# Designing a minibinder for a PucR helix-turn-helix protein

The target is a PucR C-terminal helix-turn-helix domain-containing protein from Bacillota.

Target sequence: MLLSKEKVVRSEPQAILETIFAGMSHAAREDVTSPVIGPLANSAYGPELIRTLEQYLADNLNVSQAAKHLYLHRNTLLYRLAKIRSLTGLDPRNFEQALELKLALLLWQQNNGQNSGGFLRRGKNLGAEPAKYALR

Starting binder: MKKKKKKSKRERALEMLEKFFSYHPKYFERLFEALEGDGPVAENYDEAIEVLAKFLLDQHEKYLKNQ

Predicted complex (target, then binder):
Amino acid sequence: MLLSKEKVVRSEPQAILETIFAGMSHAAREDVTSPVIGPLANSAYGPELIRTLEQYLADNLNVSQAAKHLYLHRNTLLYRLAKIRSLTGLDPRNFEQALELKLALLLWQQNNGQNSGGFLRRGKNLGAEPAKYALR
Amino acid sequence: MKKKKKKSKRERALEMLEKFFSYHPKYFERLFEALEGDGPVAENYDEAIEVLAKFLLDQHEKYLKNQ
Repeated sequence: MLLSKEKVVRSEPQAILETIFAGMSHAAREDVTSPVIGPLANSAYGPELIRTLEQYLADNLNVSQAAKHLYLHRNTLLYRLAKIRSLTGLDPRNFEQALELKLALLLWQQNNGQNSGGFLRRGKNLGAEPAKYALR
Repeated sequence: MKKKKKKSKRERALEMLEKFFSYHPKYFERLFEALEGDGPVAENYDEAIEVLAKFLLDQHEKYLKNQ
């Protein structure tokens, strides 16, 4: 079964970008991300808010679609996005600020993947190895 | 058909990124410094900038279509 057509087009830039990010040092990724993601990750519902942000970003900032995927009412999702804004200082409903959140989140997950396998690299090996693109 | 070569692809990508990330200039500057790496990755820097710019443009188009 050939399933690679649309998936390759959709995910290719992000996958390459993740490989580039993996080539950065741990300290560099931490320095860029901790002022933004740190307050979110350390909040009382940090893991849940991060999952919410991940899905919302994956759904291209479409509130209705993200709420559906998260099994949330639309208003609940809006409340969580406001909470994310409060904690990070970036408004996930503004495209440029949401992209900054997405980049910061991708970098942050690279550092935390070492700790617990991360959501990007959950213990199952993927074909795209991070070190291959920006090797030092 | 890119008729005009007033600016390189790298320069255009950097301008686009600065425009999109004007809300946090220090964050954007730190990210670009980190993409240059701790060592001589200058050759990969141009590709990284182009990929980042393509990623941002792709996300923007999907955002507009999804609204």

Every structure and binding outcome here is a computer prediction rather than a measurement.

## The central face of the binder

Does Leu31→Ile weaken or strengthen predicted binding? In the baseline, meaning the best design so far, this binder residue on helix 2 rests against the target's Val32.

The model says it weakens binding, so Leu31 stays. The mutant has no reliable docked position, leaving no contacts to explain the loss. Isoleucine branches nearer the backbone and may suit this helical site less well.

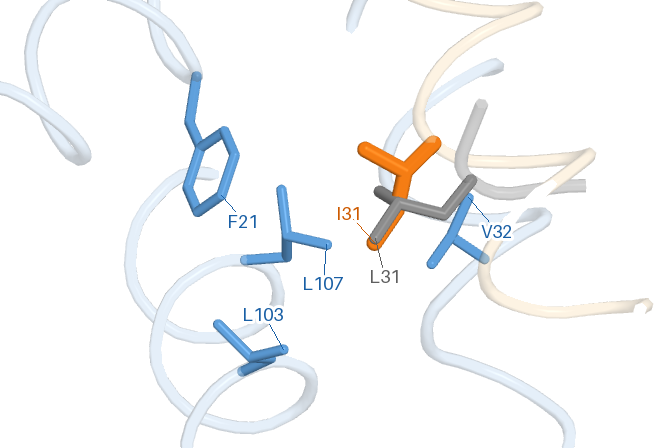
Leu31→Ile near the target's Phe21, Val32, Leu103 and Leu107, with the old side chain gray, the new one orange and target residues blue. The close-ups each come from a single predicted structure, whose polar contacts are dashed; only those that persist from model to model count as bonds in the text.

Were the binder to carry Gln59→Lys, how would it fare? Gln59, on helix 4, touches the target's Phe95 and Leu99 and hydrogen-bonds to its Lys102.

It would likely bind far worse than the baseline, and the model cannot place it with confidence. Lysine cannot accept a hydrogen bond from the target's Lys102, and the two positive charges probably repel.

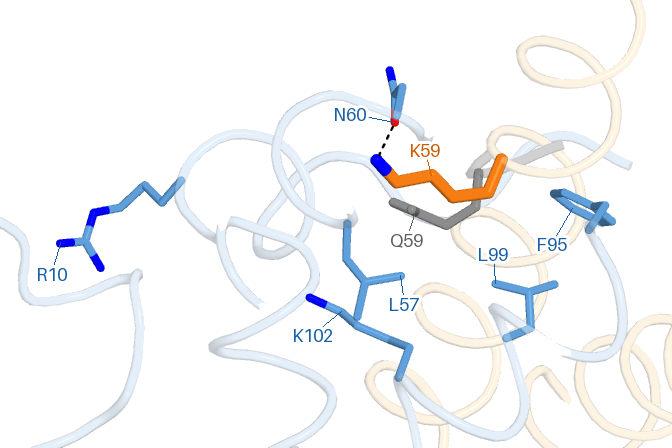
Gln59→Lys, with target residues including Phe95, Leu99 and Lys102.

Is Phe21→His an upgrade for binding? The binder's Phe21, on helix 1, lies against the target's Leu99, Glu100 and Leu103.

Yes, it is a predicted upgrade and becomes the baseline. The histidine holds no lasting contact with the target. Instead, the binder's Phe28 reaches target Leu103 and its Phe55 reaches target Leu106, while its Gln59 leaves target Phe95. Removing a bulky hydrophobic ring may let the binder settle differently, to the benefit of other aromatics.

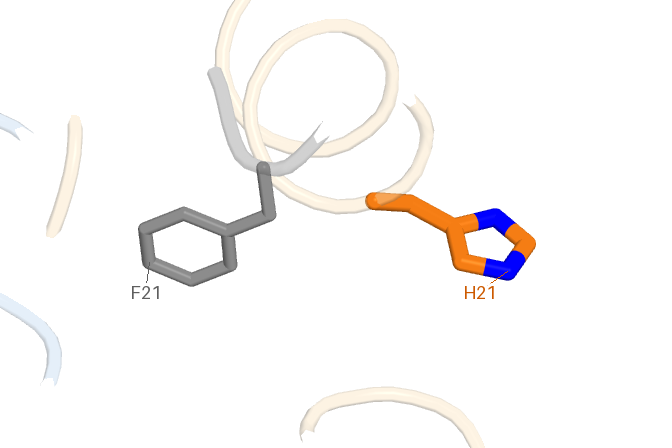
Phe21→His, with the old binder laid onto the new pose and no target residue close enough to draw.

## The C-terminal stretch of helix 4

Does Asn66→Ala cost anything in binding? The binder's Asn66 hydrogen-bonds to the backbone of target Asp59 and touches target Asn60.

No, the mutant is predicted to gain binding, and alanine is carried forward. Ala66 makes a backbone hydrogen bond to target Asn62, while the binder's Leu56 loses touch with target Leu99. These contacts do not clearly explain the gain, but alanine favors helices and may steady this end of the binder.

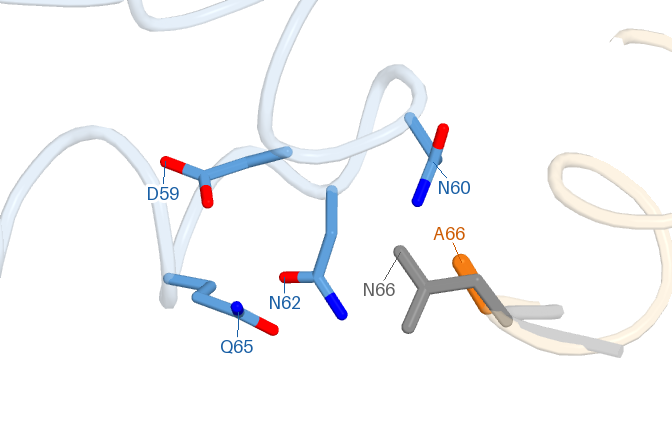
Asn66→Ala beside the target's Asp59, Asn60 and Asn62.

Is binding enhanced by Gln59→Asn? In the current baseline, the binder's Gln59 rests on target Leu99.

No, predicted binding is diminished, and glutamine stays. Asn59 still touches target Leu99 and even hydrogen-bonds to target Lys102. Contacts shift elsewhere: the binder's Val51, Leu56 and Tyr63 gain partners, but its Phe55 and Asp58 leave target Pro13 and its Leu35 leaves target Met24. The shorter amide may pull the helix into a poorer fit.

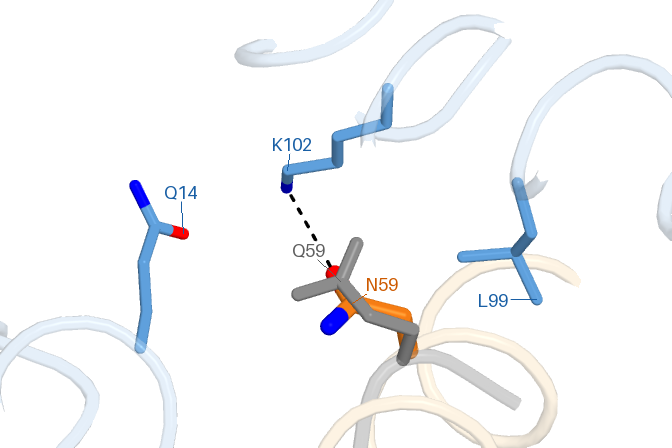
Gln59→Asn near the target's Gln14, Leu99 and Lys102.

Assuming Ala66→Gly were built, would it beat the baseline? The binder's Ala66 holds target Asn62 through a backbone hydrogen bond.

Probably not; it is predicted to fall far short. Gly66 loses that bond and only grazes target Asn60, and a new salt bridge from binder Lys19 to target Glu96 does not compensate. Flexible glycine probably frays the helix end, which fits alanine outperforming both it and asparagine.

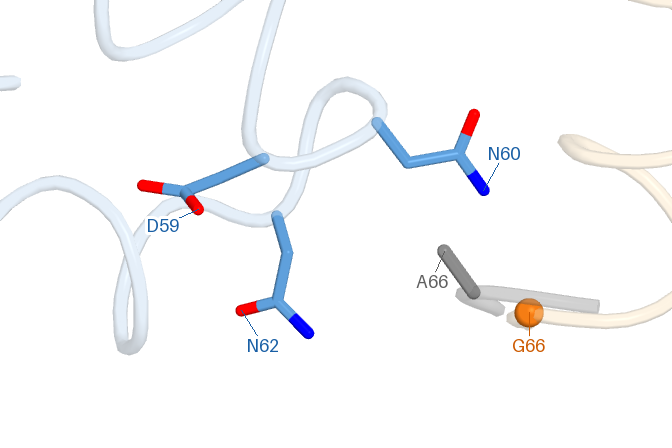
Ala66→Gly beside the target's Asp59, Asn60 and Asn62.

Does Asp58→Leu weaken or strengthen binding? The binder's Asp58 sits against target Pro13.

It greatly weakens predicted binding, so aspartate stays. Leu58 also touches target Pro13, and the binder's Leu56 regains target Leu99, so the contacts offer no explanation. This edge position may be too exposed to water to suit a hydrophobic side chain.

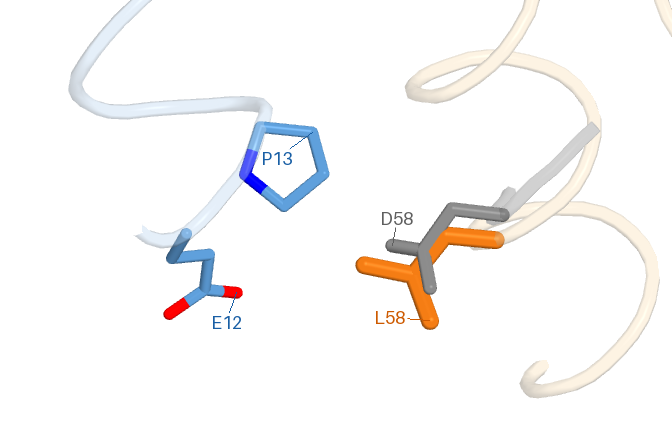
Asp58→Leu near the target's Glu12 and Pro13.

## Helix 2 and the middle of helix 4

How would a binder carrying Phe28→Tyr, Leu31→Ala, Phe55→Leu and Lys62→Arg fare? Phe28 touches target Leu103, Leu31 touches target Val32, and Lys62 only brushes target Asn60. Phe55 spreads across the target's Pro13, Gln14, Leu17, Lys102, Leu103 and Leu106.

It would likely bind far worse, and all four mutations are dropped. No dependable pose emerges. Shrinking the binder's Phe55 and Leu31 plausibly leaves gaps over the target's hydrophobic surface, but no single mutation can be blamed.

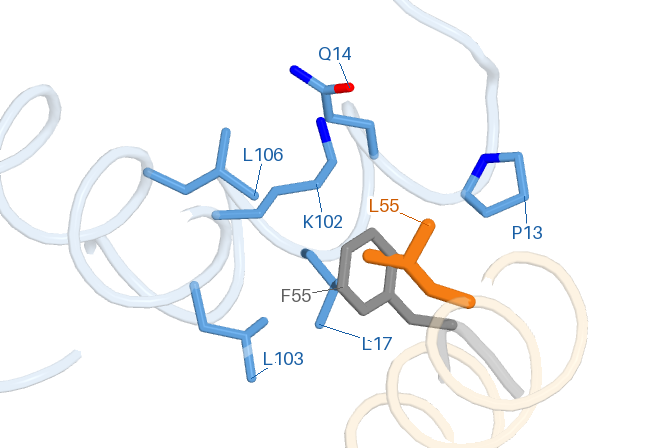
Phe55→Leu among the target's Pro13, Gln14, Leu17, Lys102, Leu103 and Leu106.

Is the combination of Phe28→His, Leu31→Ile, Leu35→Met and Ala48→Glu an upgrade? These binder residues touch the target's Leu103, Val32, Met24 and Ile20, respectively.

No, it is a large predicted downgrade and is set aside. His28 has no lasting target contact, Ile31 touches target Val32 and Leu103, Met35 moves to target Phe21, and Glu48 remains on target Ile20. The binder's Leu56 regains target Leu99, but its Val41 loses target Gly23 and Met24. Putting polar groups at two hydrophobic contacts may hurt, though Leu31→Ile was also unfavorable alone.

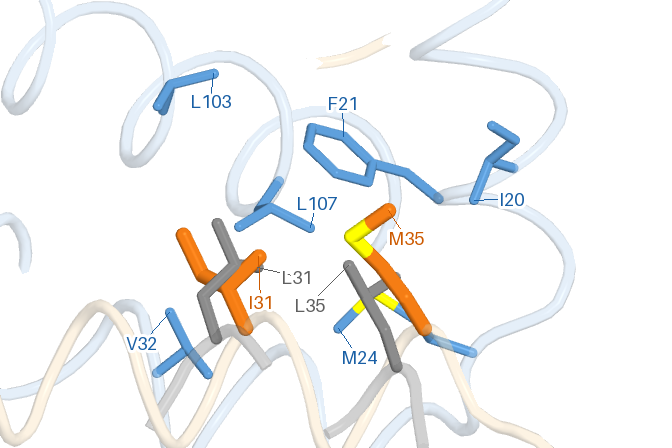
Leu31→Ile and Leu35→Met, with target residues including Phe21, Met24, Val32 and Leu103.

Does Tyr27→Phe cost anything in binding? The binder's Tyr27 nestles against the target's Val32, Val36, Glu100 and Leu103 and hydrogen-bonds to the backbone of its Ala104.

No, predicted binding improves, and this mutant becomes the baseline. Phe27 keeps those four neighbors and trades the hydrogen bond for nonpolar contact with target Ala104. The binder's His24 and Arg30 gain hydrogen bonds to the backbones of target Glu96 and Val32, respectively. A ring without a hydroxyl probably seats better in this mostly hydrophobic pocket.

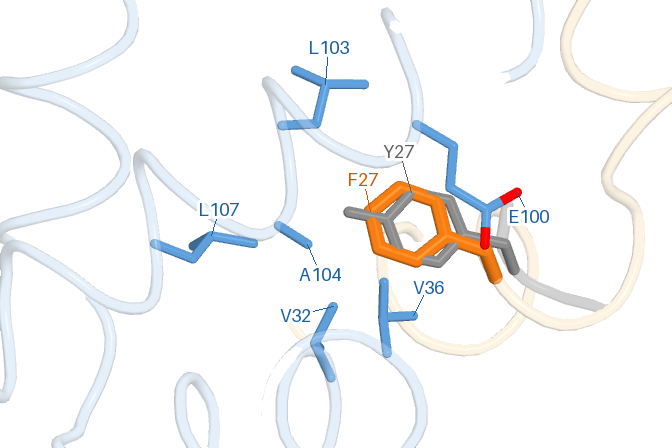
Tyr27→Phe among the target's Val32, Val36, Glu100, Leu103 and Ala104.

Is binding enhanced by Val51→Ala? The binder's Val51, on helix 4, lies on the target's Ile16, Leu17 and Ile20.

No, predicted binding is essentially unaltered, and the baseline keeps valine. Ala51 only skims the same three residues, which suggests that close packing at this position is not essential.

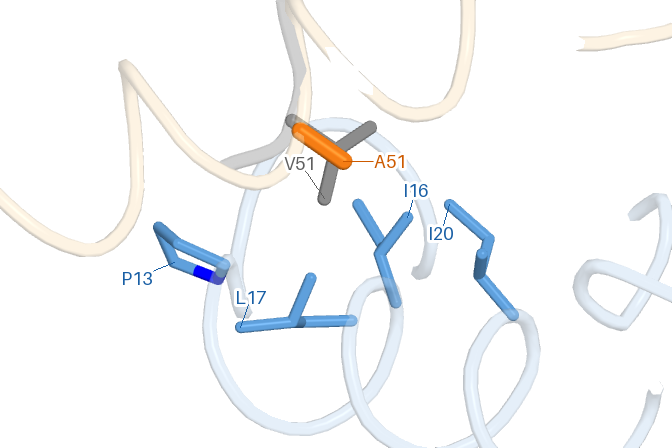
Val51→Ala near the target's Pro13, Ile16, Leu17 and Ile20.

If Phe27→His were built, would it beat the baseline? The binder's Phe27 contacts the target's Val32, Val36, Glu100, Leu103 and Ala104.

Probably not; the model puts it far behind. His27 hydrogen-bonds to target Glu100 and still touches Val36, but loses the other three. The backbone bonds made by the binder's His24 and Arg30 also disappear. One polar bond apparently cannot repay the hydrophobic contact lost with a smaller ring.

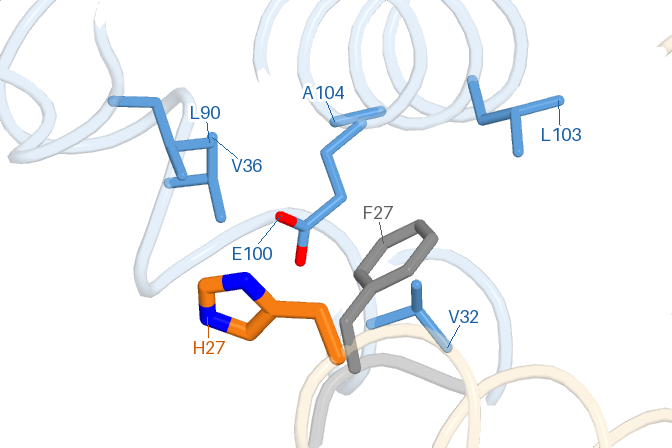
Phe27→His, with target residues including Val32, Val36, Glu100, Leu103 and Ala104.

## The loops and the helices beside them

Do Lys6→Thr, His24→Ser, Asp38→Ser and Val51→Ile together weaken or strengthen binding? The binder's loop residues Lys6 and Asp38 have no lasting target contact. Its His24 touches target Gln97 and hydrogen-bonds to target Glu100 and the Glu96 backbone, while its Val51 covers target Ile16, Leu17 and Ile20.

They strengthen predicted binding, and all four enter the baseline. Thr6 stays clear of the target, Ser24 keeps only the bond to target Glu100, Ser38 meets target Met24, and Ile51 covers the same trio as valine. An uncharged residue at 38 or a fuller one at 51 could help, but the credit cannot be divided.

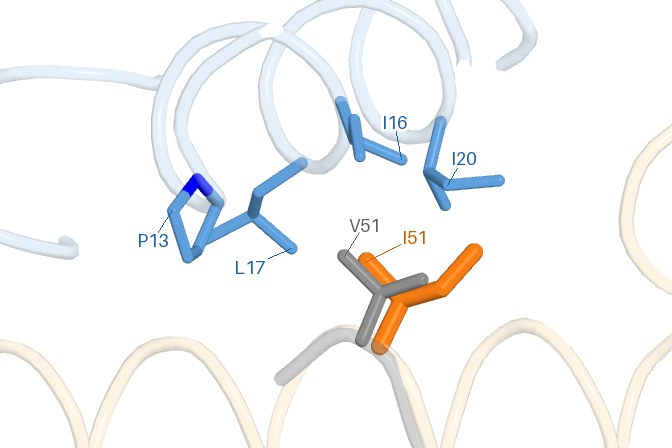
Val51→Ile near the target's Pro13, Ile16, Leu17 and Ile20.

Were the binder to carry Lys54→Tyr, how would it compare? Lys54, on helix 4, makes only glancing contact with target Pro13.

It would likely bind on par with the baseline, so lysine stays. Tyr54 leans on target Pro13 and the binder's Val41 gains target Ile20, while its Arg30 stops packing against target Val32. Extra contact at this edge seems to be worth little.

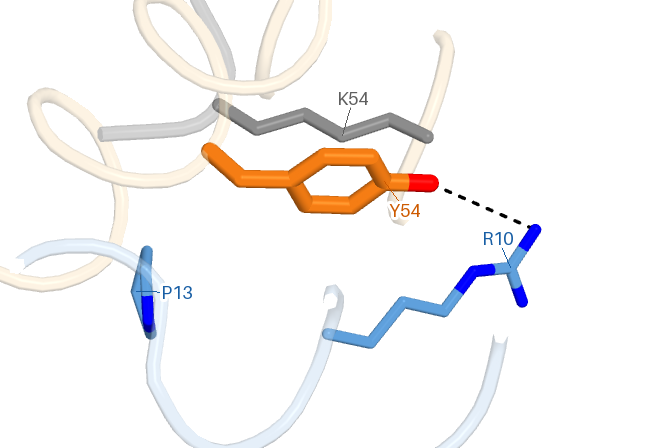
Lys54→Tyr near the target's Arg10 and Pro13.

Is Phe27→Asp an upgrade? The binder's Phe27 still occupies the pocket formed by the target's Val32, Val36, Glu100, Leu103 and Ala104.

No, it is a steep predicted downgrade, with no trustworthy pose. Aspartate would leave the pocket underfilled and put a negative charge beside target Glu100. As with tyrosine and histidine, a more polar side chain seems to suit this site less than phenylalanine.

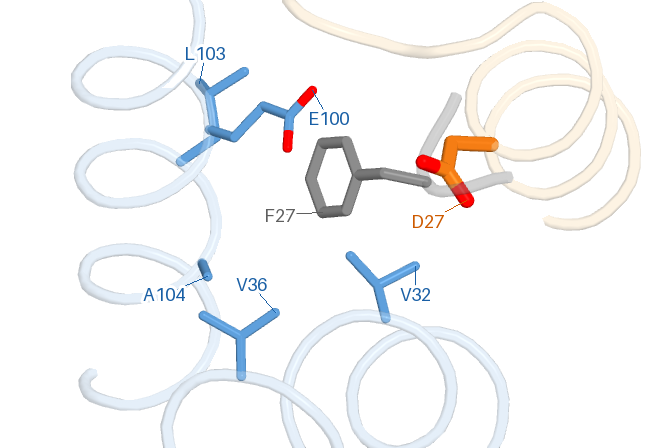
Phe27→Asp among the target's Val32, Val36, Glu100, Leu103 and Ala104.

Does Lys62→Ala cost anything in binding? The binder's Lys62 now forms a salt bridge with target Glu12.

There is no predicted cost or gain, and the baseline is unchanged. Ala62 gives up the bridge and just brushes target Asn60, while the binder's Val41 picks up target Ile20. The bridge probably adds little, as is common for charge pairs exposed to water.

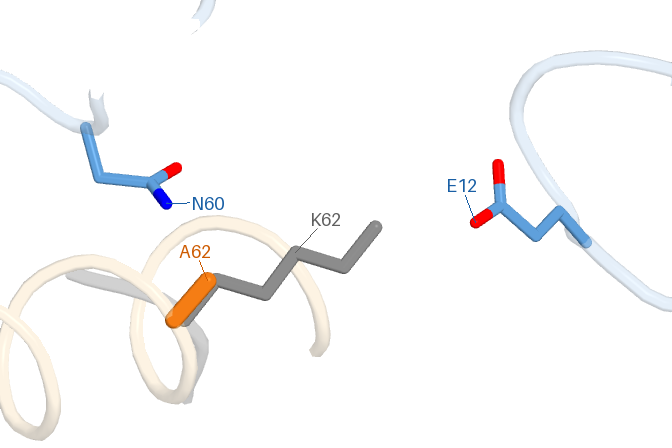
Lys62→Ala near the target's Glu12 and Asn60.

Is binding enhanced by His60→Phe? The binder's His60, on helix 4, rests against target Phe95.

No, predicted binding is about the same, and histidine stays. Phe60 makes the same contact, so either ring appears adequate here.

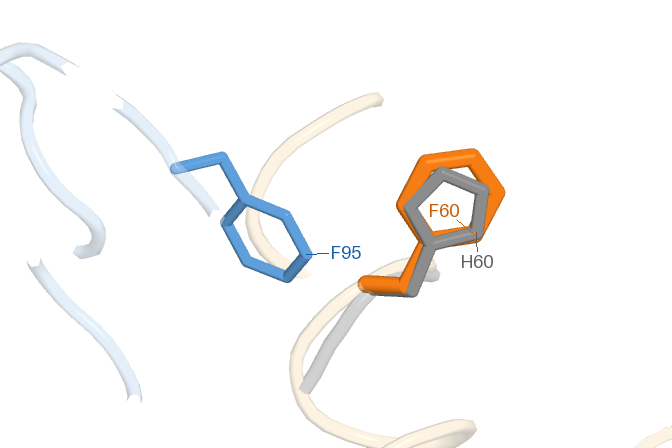
His60→Phe beside the target's Phe95.

## What the target wants from a binder

The best design carries Lys6→Thr, Phe21→His, His24→Ser, Tyr27→Phe, Asp38→Ser, Val51→Ile and Asn66→Ala. It is predicted to bind far better than the starting binder, with a confidently modelled interface.

Final binder: MKKKKTKSKRERALEMLEKFHSYSPKFFERLFEALEGSGPVAENYDEAIEILAKFLLDQHEKYLKAQ

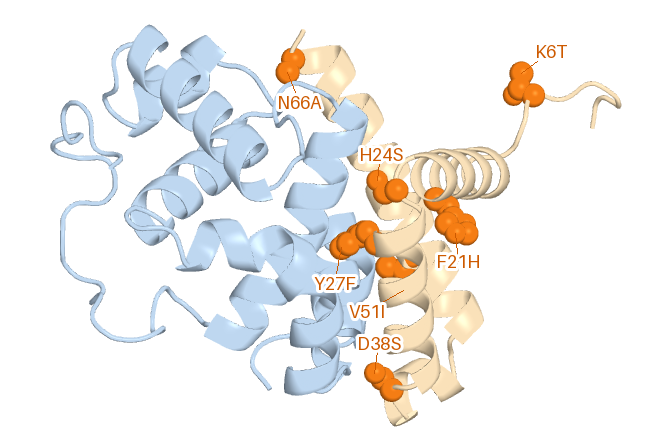
The final complex, with the target pale blue, the binder pale orange and side chains that differ from the start shown as orange spheres.

The predictions favor a binder that covers the target's hydrophobic helical surface with well-fitted nonpolar side chains. The clearest preference is at binder position 27, where phenylalanine fills the pocket between target Val32, Val36, Leu103 and Ala104 and outperforms tyrosine, histidine and aspartate. The binder's Phe55 reaches broadly from target Pro13 to Leu106, supported by the binder's Phe28, Leu31 and Leu52, while its Phe20 and Tyr63 cover target Phe95. Of these, only Leu31 is changed alone, so the case for the others rests mainly on their contacts.

Around that core, the predictions favor histidine over phenylalanine at binder position 21, glutamine at 59 beside target Lys102, aspartate over leucine at 58, and helix-forming alanine at 66. Binder positions 51, 54, 60 and 62 tolerate the single mutations tried. The models argue against polar groups at 27, isoleucine at 31, lysine or a shorter amide at 59, and glycine at 66. They also suggest that an added hydrogen bond is a poor trade when it disturbs the surrounding packing.